Q: The target is a helix-turn-helix transcriptional regulator from Vibrionaceae, possibly just one domain of it.

Target sequence: MNKKPNKKTLSINTGWYKLLKQSAEHLGIEYIDPELVKSDVVFNALDVRSVRNFQRYLTEQEKDPIVSLTAAKFVNPLSFGHFSLCLWTAPNLLTLLTTACDYSKSLGSPIKLHFKMTLKGDAEIYVIQHEPYDKETVITQLGINLFISTIIEIINKTCNYAIASHIMLPSWPFSETDKKWIENETNCKVHIGSTMRKIIIERKYLYIELKDRDHDVYTTSLNALRQQVIDLESNDIRLLVYNYLDKQNNLIDVNGTDIASYLGISFRTLNRRLAEAETSYRSILQEYRLEKALNLLNNDKINMAEIAFRLGFSDLSTFSRAFKRWTGECPSKLNINNYHPNL

Starting minibinder: MNKSEVRAMLLKIVSIVAAFYSDIDEEFLEEVKEALGMDDEQLERFKELYEKAIKGDADSREELADFLMEALGDDPEDNFERFMKFLQELN

The two are predicted to dock like this:
């Protein structure tokens, strides 16, 4: 497989590389600095595949979750540029969480965050990754551990209070000792056996003011972050496809040929650029459908048949089967008003 | 955004970032020197201010903010982005 750098691919993974390098140094793991190996031609070592490869290498030297948690401990207000600075200076935890979810695309990770508020006012943050080619649960969980641990560490470093977080995971491929270690280090409770990955934070914490809050820094960094996302959307083929889907009233007749035409490129070029980003139109459509379904399921005024139609399914039965495949639950059982974490 | 507002933001950012740096090493100082185009005298002044600022000295934090504003140039909006780039390179 010939991996050729694309100059238009953003170096949005730089923060992840720095955390992983600090983790390796802290653990005494020798490595070749992926940023220093780059030449004019191979600078794209910072793409998603390169971060995943570096994390895989470190895991071969040490067991995750230690690698992921150690990396997360180094997060600081500048680790992700304006993204982390926004979070650090947000007025309260709710704003931190919503900002993180709204702008998680700026991190370039295959992991997406989706924010929801329960009727009782708790915050739920869905951690979405659909990478079916990665059937090895260890590799998938490594990426999720790094991401979740980093978000939790940002919360811990910005709040003066111990925030009791709940982490819901379908499975845990590591030891019970590792799970207890993570619970102690993060002040969270890890629940295994859920249908979806999520972080739950009770409403009583959401309006706690952050210790480093600053309106002018937050607002100025947020504006810069918005511009960075606009630039990403102009150059990132994944985000261009996502934005096209967002413009559709429904997905009934949406196909990759129409998207390619809208973008002013051939269908072959669209597929090639998506493959270079380690994804496909099918994968993006599945991720989009899941996120849209979660939003629509919160709306009591929209029945399931209408949801299925808007998402481009031929009927409710097809939608329900797909949704259960994605989440492990039927859409009717995943009613937000009735969902309870296993406490 | 005016120069006073940018200075106030730089001061705030310096104060929150300082909590994550306890020591100065040669690699850190070399990155600062290169990023801001300093000579050795300016770098020594930066080192002195930074060491006091991370220990919480309010006067040194103010002076560090003034030092960075001068080093970054005259355009307030450009200064903020140059400052962010500078800090990200040090991180």
């Amino acid at each position: 497989m010939n991996k050729k750098p694309n100059k238009k691919t953003l170096s949005i993974n730089t923060g992840w590389y720095k955390l992983l390098k600090q983790s390796a140094e802290h653990l005494g793991i020798e490595y070749i600095d992926p940023e220093l190996v780059k030449s004019d031609v191979v600078f794209n070592a910072l793409d998603v595949r390169s971060v995943r490869n570096f994390q895989r290498y470190l895991t071969e030297q040490e067991k995750d979750p230690i690698v992921s948690l150690t990396a997360a401990k180094f997060v600081n207000p500048l680790s992700f540029g304006h993204f982390s600075l926004c979070l650090w200076t947000a007025p309260n935890l709710l704003t931190l969480l919503t900002t993180a979810c709204d702008y998680s695309k700026s991190l370039g990770s295959p992991i997406k965050l989706h924010f929801k508020m329960t009727l009782k006012g708790d915050a739920e943050i869905y951690v979405i990754q659909h990478e079916p080619y990665d059937k090895e649960t260890v590799i998938t969980q490594l990426g999720i551990n790094l991401f979740i641990s980093t978000i939790i560490e940002i919360i811990n470093k910005t709040c003066n209070y111990a925030i009791a977080s709940h982490i819901m995971l379908p499975s845990w491929p590591f030891s019970e000792t590792d799970k207890k270690w993570i619970e102690n280090e993060t002040n969270c409770k890890v629940h295994i056996g859920s249908t979806m990955r999520k972080i739950i934070i009770e409403r009583k914490y959401l309006y706690i003011e952050l210790k480093d809050r600053d309106h002018d820094v937050y607002t100025t960094s947020l504006n810069a972050l918005r511009q960075q996302v606009i630039d990403l959307e102009s150059n990132d083929i994944r985000l261009l496809v996502y934005n096209y889907l967002d413009k559709q009233n429904n997905l009934i007749d949406v196909n990759g040929t129409d998207i390619a035409s809208y973008l002013g490129i051939s269908f072959r070029t669209l597929n090639r650029r998506l493959a270079e980003a380690e994804t496909s139109y099918r994968s993006i459509l599945q991720e989009y459908r899941l996120e849209k379904a979660l939003n629509l399921l919160n709306n009591d005024k929209i029945n399931m048949a209408e949801i299925a139609f808007r998402l481009g399914f031929s009927d409710l039965s097809t939608f329900s089967r797909a949704f259960k495949r994605w989440t492990g639950e039927c859409p009717s059982k995943l009613n937000i008003n009735n969902y309870h974490p296993n406490l | 955004m005016n120069k006073s507002e940018v200075r106030a933001m730089l001061l705030k950012i310096v104060s929150i970032v300082a909590a994550f740096y306890s020591d100065i090493d040669e690699e850190f100082l070399e990155e600062v020197k290169e990023a801001l185009g300093m000579d050795d005298e300016q770098l020594e002044r930066f080192k002195e201010l930074y060491e006091k600022a991370i220990k919480g000295d309010a006067d040194s934090r103010e002076e560090l903010a003034d030092f960075l504003m001068e080093a970054l140039g005259d355009d307030p909006e450009d200064n903020f982005e140059r400052f962010m780039k500078f800090l990200q390179e040090l991180n």

How does the starting design sit?

A: Every structure and outcome here is a computer prediction, with nothing measured. The binder mainly uses helices 1 and 5. On helix 1, M9, K12, I13 and I16 lie across target P77, L85 and the stretch from D212 to T220, while V17 meets target L78 and F20 nestles among target N76, P77, W88 and K157. Helix 5 runs past target L78, G81 and H82.

Q: The first candidate swaps I to M at position 16 and L to W at position 87. Binder I16 touches target P77 and D212, and binder L87 touches target L78. Is the predicted effect beneficial, detrimental or neutral?

A: Neutral, so the starting design remains the current lead. M16 keeps its partners and also reaches target T89, while W87 still meets target L78. Binder K12 gains a salt bridge to target D212, but binder N91 loses its hydrogen bond to target N76. Gains and losses may cancel.

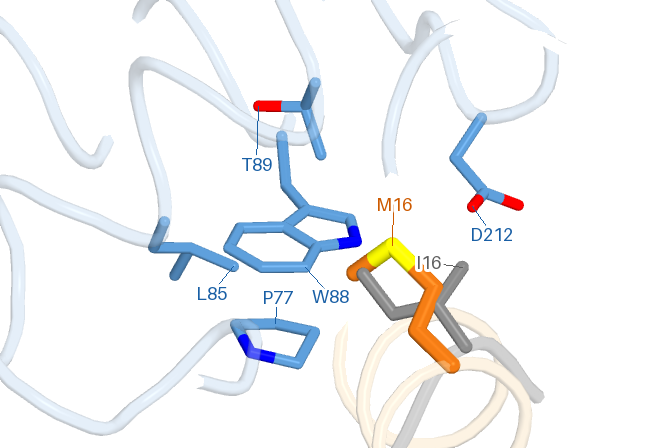
I to M at position 16 near target P77, T89 and D212, with the old side chain gray, the new one orange and target residues blue. These views use one predicted model apiece and draw its polar contacts as dashes; the text goes by what most predictions agree on, which may be fewer bonds.

Q: Next come M to V at position 84 and N to L at position 91. Binder M84 contacts target L78, G81, H82 and L85, and N91 hydrogen-bonds to target N76. Would this candidate be expected to bind less well than the current lead?

A: No, it is predicted to bind better, and both swaps carry forward. V84 touches just target H82, while L91 rests against target N76 and L78. Binder Q88 also reaches that leucine. More nonpolar cover for target L78 may explain the gain, though neither swap is tested alone.

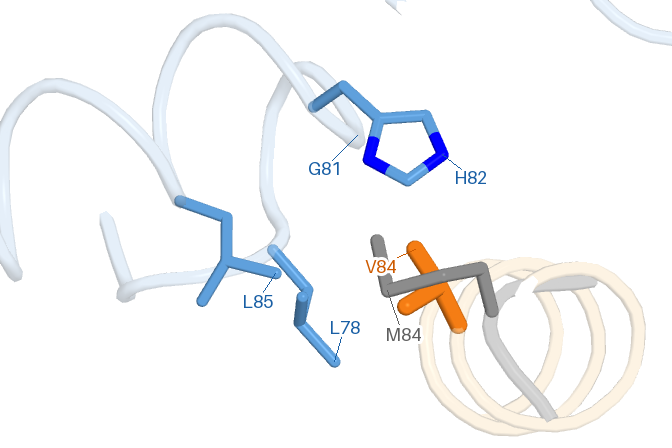
M to V at position 84, beside target L78, G81, H82 and L85.

Q: How would predicted binding shift with A to R at position 19 and Y to H at position 21? Neither old residue has a steady target contact.

A: It would probably strengthen, and this becomes the current lead. R19 forms a salt bridge with target D212, although it also approaches the positively charged target K211. H21 makes no lasting contact. The new charge pair is a plausible cause, but the swaps arrive together.

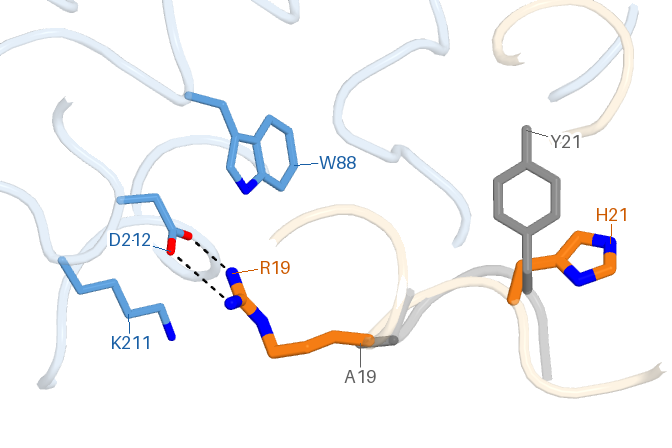
A to R at position 19 and Y to H at position 21, with target W88, K211 and D212.

Q: Does I to L at position 24 hurt or help in the model? Binder I24 sits in a loop, with no regular target partner.

A: Neither, and the swap is dropped. L24 also stays clear of the target, so trading one similar nonpolar side chain for another presumably changes little.

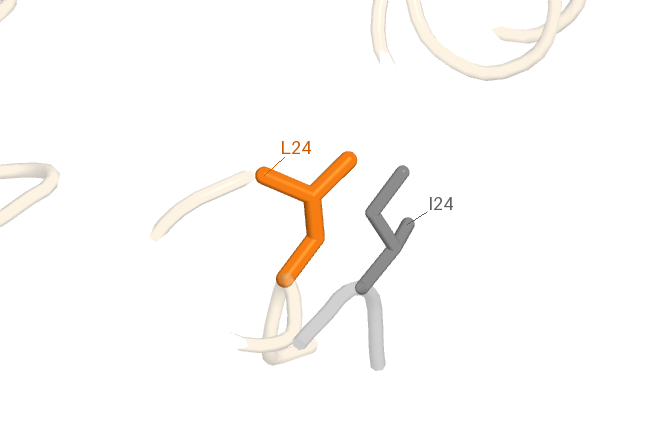
I to L at position 24, with the old binder overlaid on the new pose and no target residue near enough to draw.

Q: Binder F20 lies among target N76, P77, W88 and K157. Does F to W at position 20 give a better predicted binder than the current lead?

A: No, a far poorer one. W20 has the same neighbors, while binder K12 shifts away from target D212 and forms salt bridges with target D214 and D216. The larger ring may fit this site badly and nudge helix 1, which the extra charge pairs apparently cannot make up for.

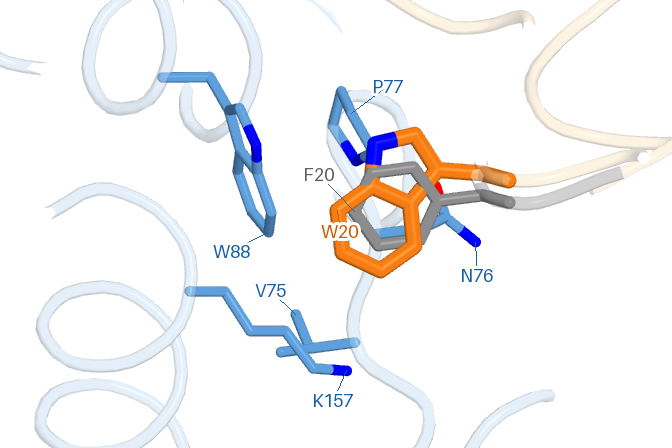
F to W at position 20, among target V75, N76, P77, W88 and K157.

Q: Take I to A at position 16, where the isoleucine contacts target P77 and D212. Is the computed effect beneficial, detrimental or neutral?

A: Strongly detrimental. The model cannot place this binder reliably, so there are no new contacts to describe. Alanine probably leaves a gap against target P77. That fits with the longer methionine being tolerated here in an earlier pair of swaps.

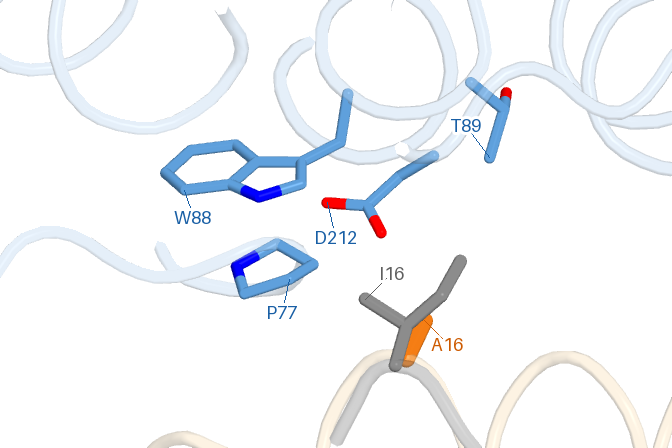
I to A at position 16, near target P77, W88, T89 and D212.

Q: Now K to M at position 12 and V to R at position 84. Binder K12 touches target D212, D214 and V217, and V84 touches target L78 and H82 in the current lead. Would you expect weaker binding?

A: Yes, it is predicted to be much weaker. M12 meets target T89, D214 and V217, and R84 hydrogen-bonds to target H82 but leaves L78. Binder M9, I13 and I16 also lose some contact. Removing a positive charge beside aspartates could be costly, as could putting a bulky charged group beside a leucine. The blame cannot be divided.

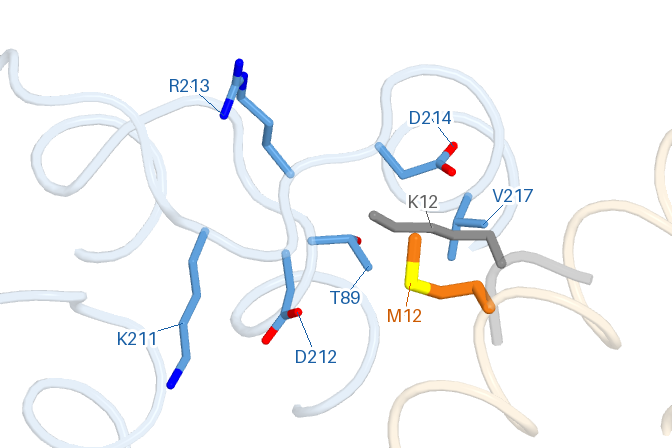
K to M at position 12, beside target T89, D212, D214 and V217.

Q: What happens to predicted binding with E to Q at position 89 and L to Q at position 90? The backbone of binder E89 hydrogen-bonds to target K18, which L90 only grazes.

A: It would likely weaken, so the current lead stays. Both glutamines keep those contacts, which leaves the decline unexplained. Losing a negative charge near the target lysine might matter, or the leucine might support the binder's own fold.

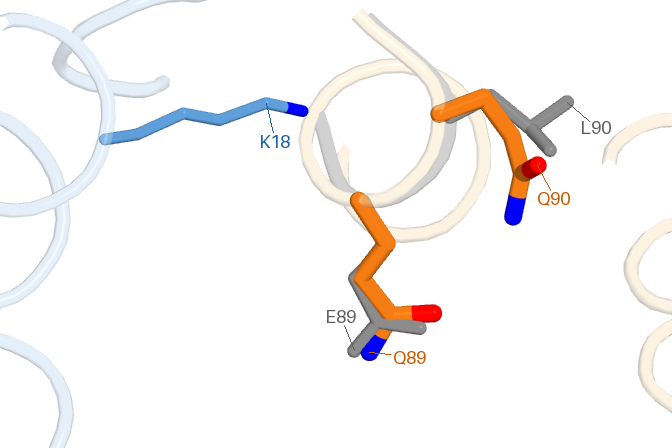
E to Q at position 89 and L to Q at position 90, near target K18.

Q: Binder L87 rests against target L78. Is L to M at position 87 predicted to hurt or help?

A: It helps, and M87 joins the current lead. The partner is still target L78. Flexible methionine may settle against it more comfortably, though the contacts show no difference. The earlier candidate with tryptophan here and a second swap merely broke even, so added size alone may not be the reason.

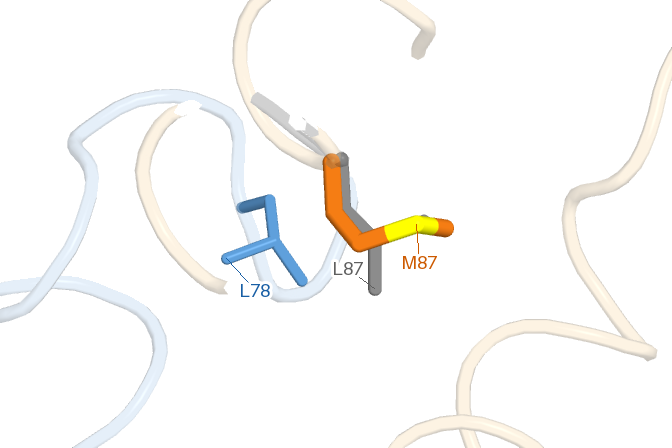
L to M at position 87, next to target L78.

Q: Binder E81 hydrogen-bonds to target H82. Is E to Q at position 81 expected to bind better than the current lead?

A: No, they are predicted to be on par, and E81 stays. Glutamine keeps the hydrogen bond, suggesting that a polar partner for the histidine suffices without a charge.

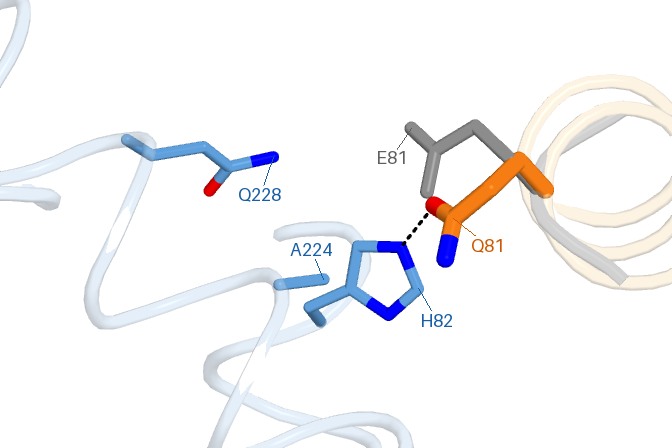
E to Q at position 81, with target H82, A224 and Q228.

Q: Consider M to F at position 1 and K to R at position 12. Binder M1 touches target T220, and K12 now touches target D214 and V217. Is the prediction beneficial, detrimental or neutral?

A: Detrimental, so neither is kept. F1 still meets target T220. R12 adds a salt bridge to target D214 and hydrogen bonds to the backbone of target D212 and R213. These contacts look favorable and do not explain the loss, which could come from either swap.

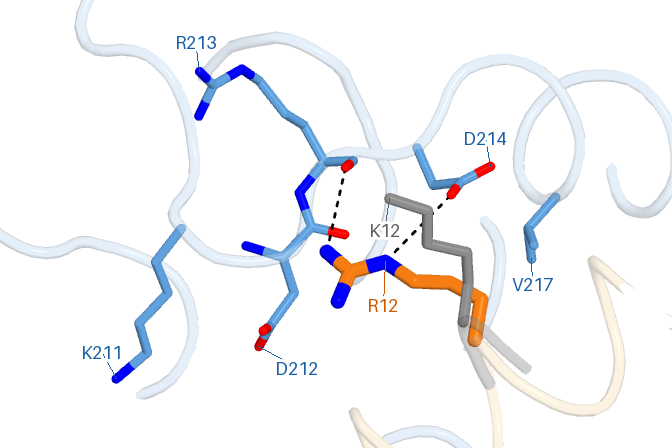
K to R at position 12, beside target K211, D212, R213, D214 and V217.

Q: Binder Q88 leans on target L78. Would Q to A at position 88 be expected to bind less well?

A: No, about as well in the model, and the current lead is unchanged. A88 only brushes target K18 and L78. The glutamine side chain seems dispensable, perhaps because binder M87 and L91 already cover that leucine.

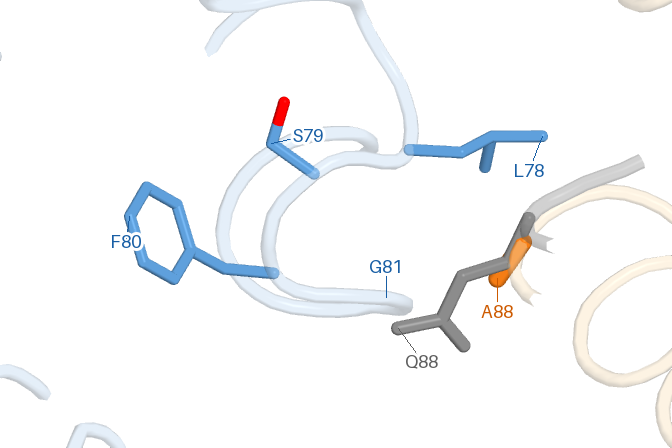
Q to A at position 88, near target L78, S79, F80 and G81.

Q: How would predicted binding respond to I to R at position 13 and R to M at position 19? Binder I13 contacts target L85 and V217, and R19 pairs with target D212 near K211.

A: It would likely weaken sharply, and the model finds no trustworthy arrangement for the complex. Arginine at 13 would bring a charge to a nonpolar patch, while methionine at 19 cannot form the salt bridge. Either or both may be responsible.

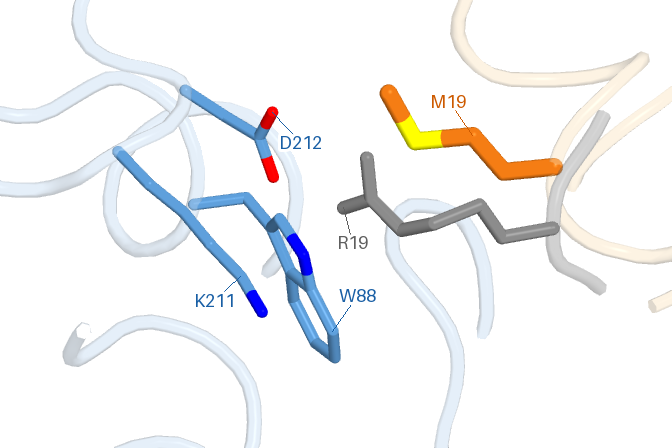
R to M at position 19, with the variant overlaid on the earlier design's pose near target W88, K211 and D212.

Q: Binder F86, on helix 5, has no consistent contact with the target. Does F to L at position 86 hurt or help predicted binding?

A: It helps, and the swap is kept. L86 has no steady target partner either, so the contacts offer no explanation. An indirect effect on how helix 5 sits within the binder is possible.

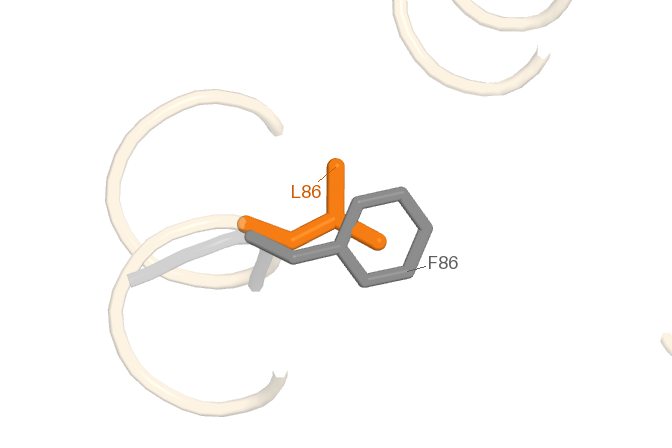
F to L at position 86, with no target residue close enough to draw.

Q: Which design is best overall?

A: That last candidate, which has a confidently modelled interface and is predicted to bind far better than the start. It carries R19, H21, V84, L86, M87 and L91.

Final sequence: MNKSEVRAMLLKIVSIVARFHSDIDEEFLEEVKEALGMDDEQLERFKELYEKAIKGDADSREELADFLMEALGDDPEDNFERFVKLMQELL

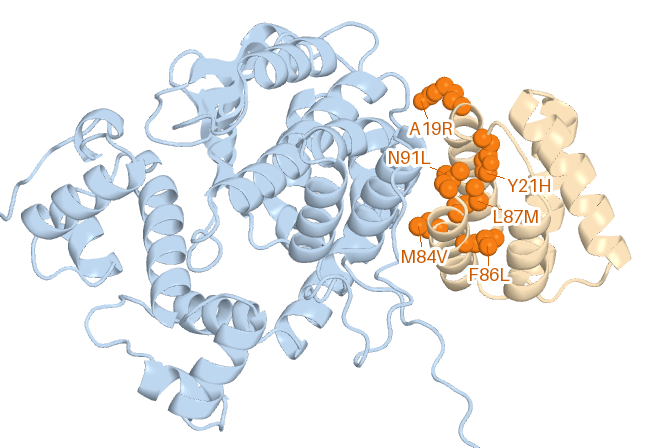
The whole final complex, with the target pale blue, the binder pale orange and the side chains that differ from the start as orange spheres.

Q: What does this target want from a binder?

A: On binder helix 1, the predictions favor a sizeable nonpolar residue at 16 against target P77, and phenylalanine at 20 beside target W88. Evidence from paired swaps also supports isoleucine at 13 against target L85 and V217, with lysine at 12 and arginine at 19 facing the acidic loop around target D212.

At the binder's other end, they favor methionine at 87 against target L78 and leucine at 86, along with valine at 84 and leucine at 91 as a pair. Glutamate and glutamine serve equally at 81 opposite target H82, and 88 tolerates alanine.

The predictions argue against shrinking 16 to alanine or enlarging 20 to tryptophan. With less certainty, they discourage arginine at 13 or 84 and replacing both 89 and 90 with glutamine. Extra salt bridges and hydrogen bonds do not by themselves ensure better predicted binding.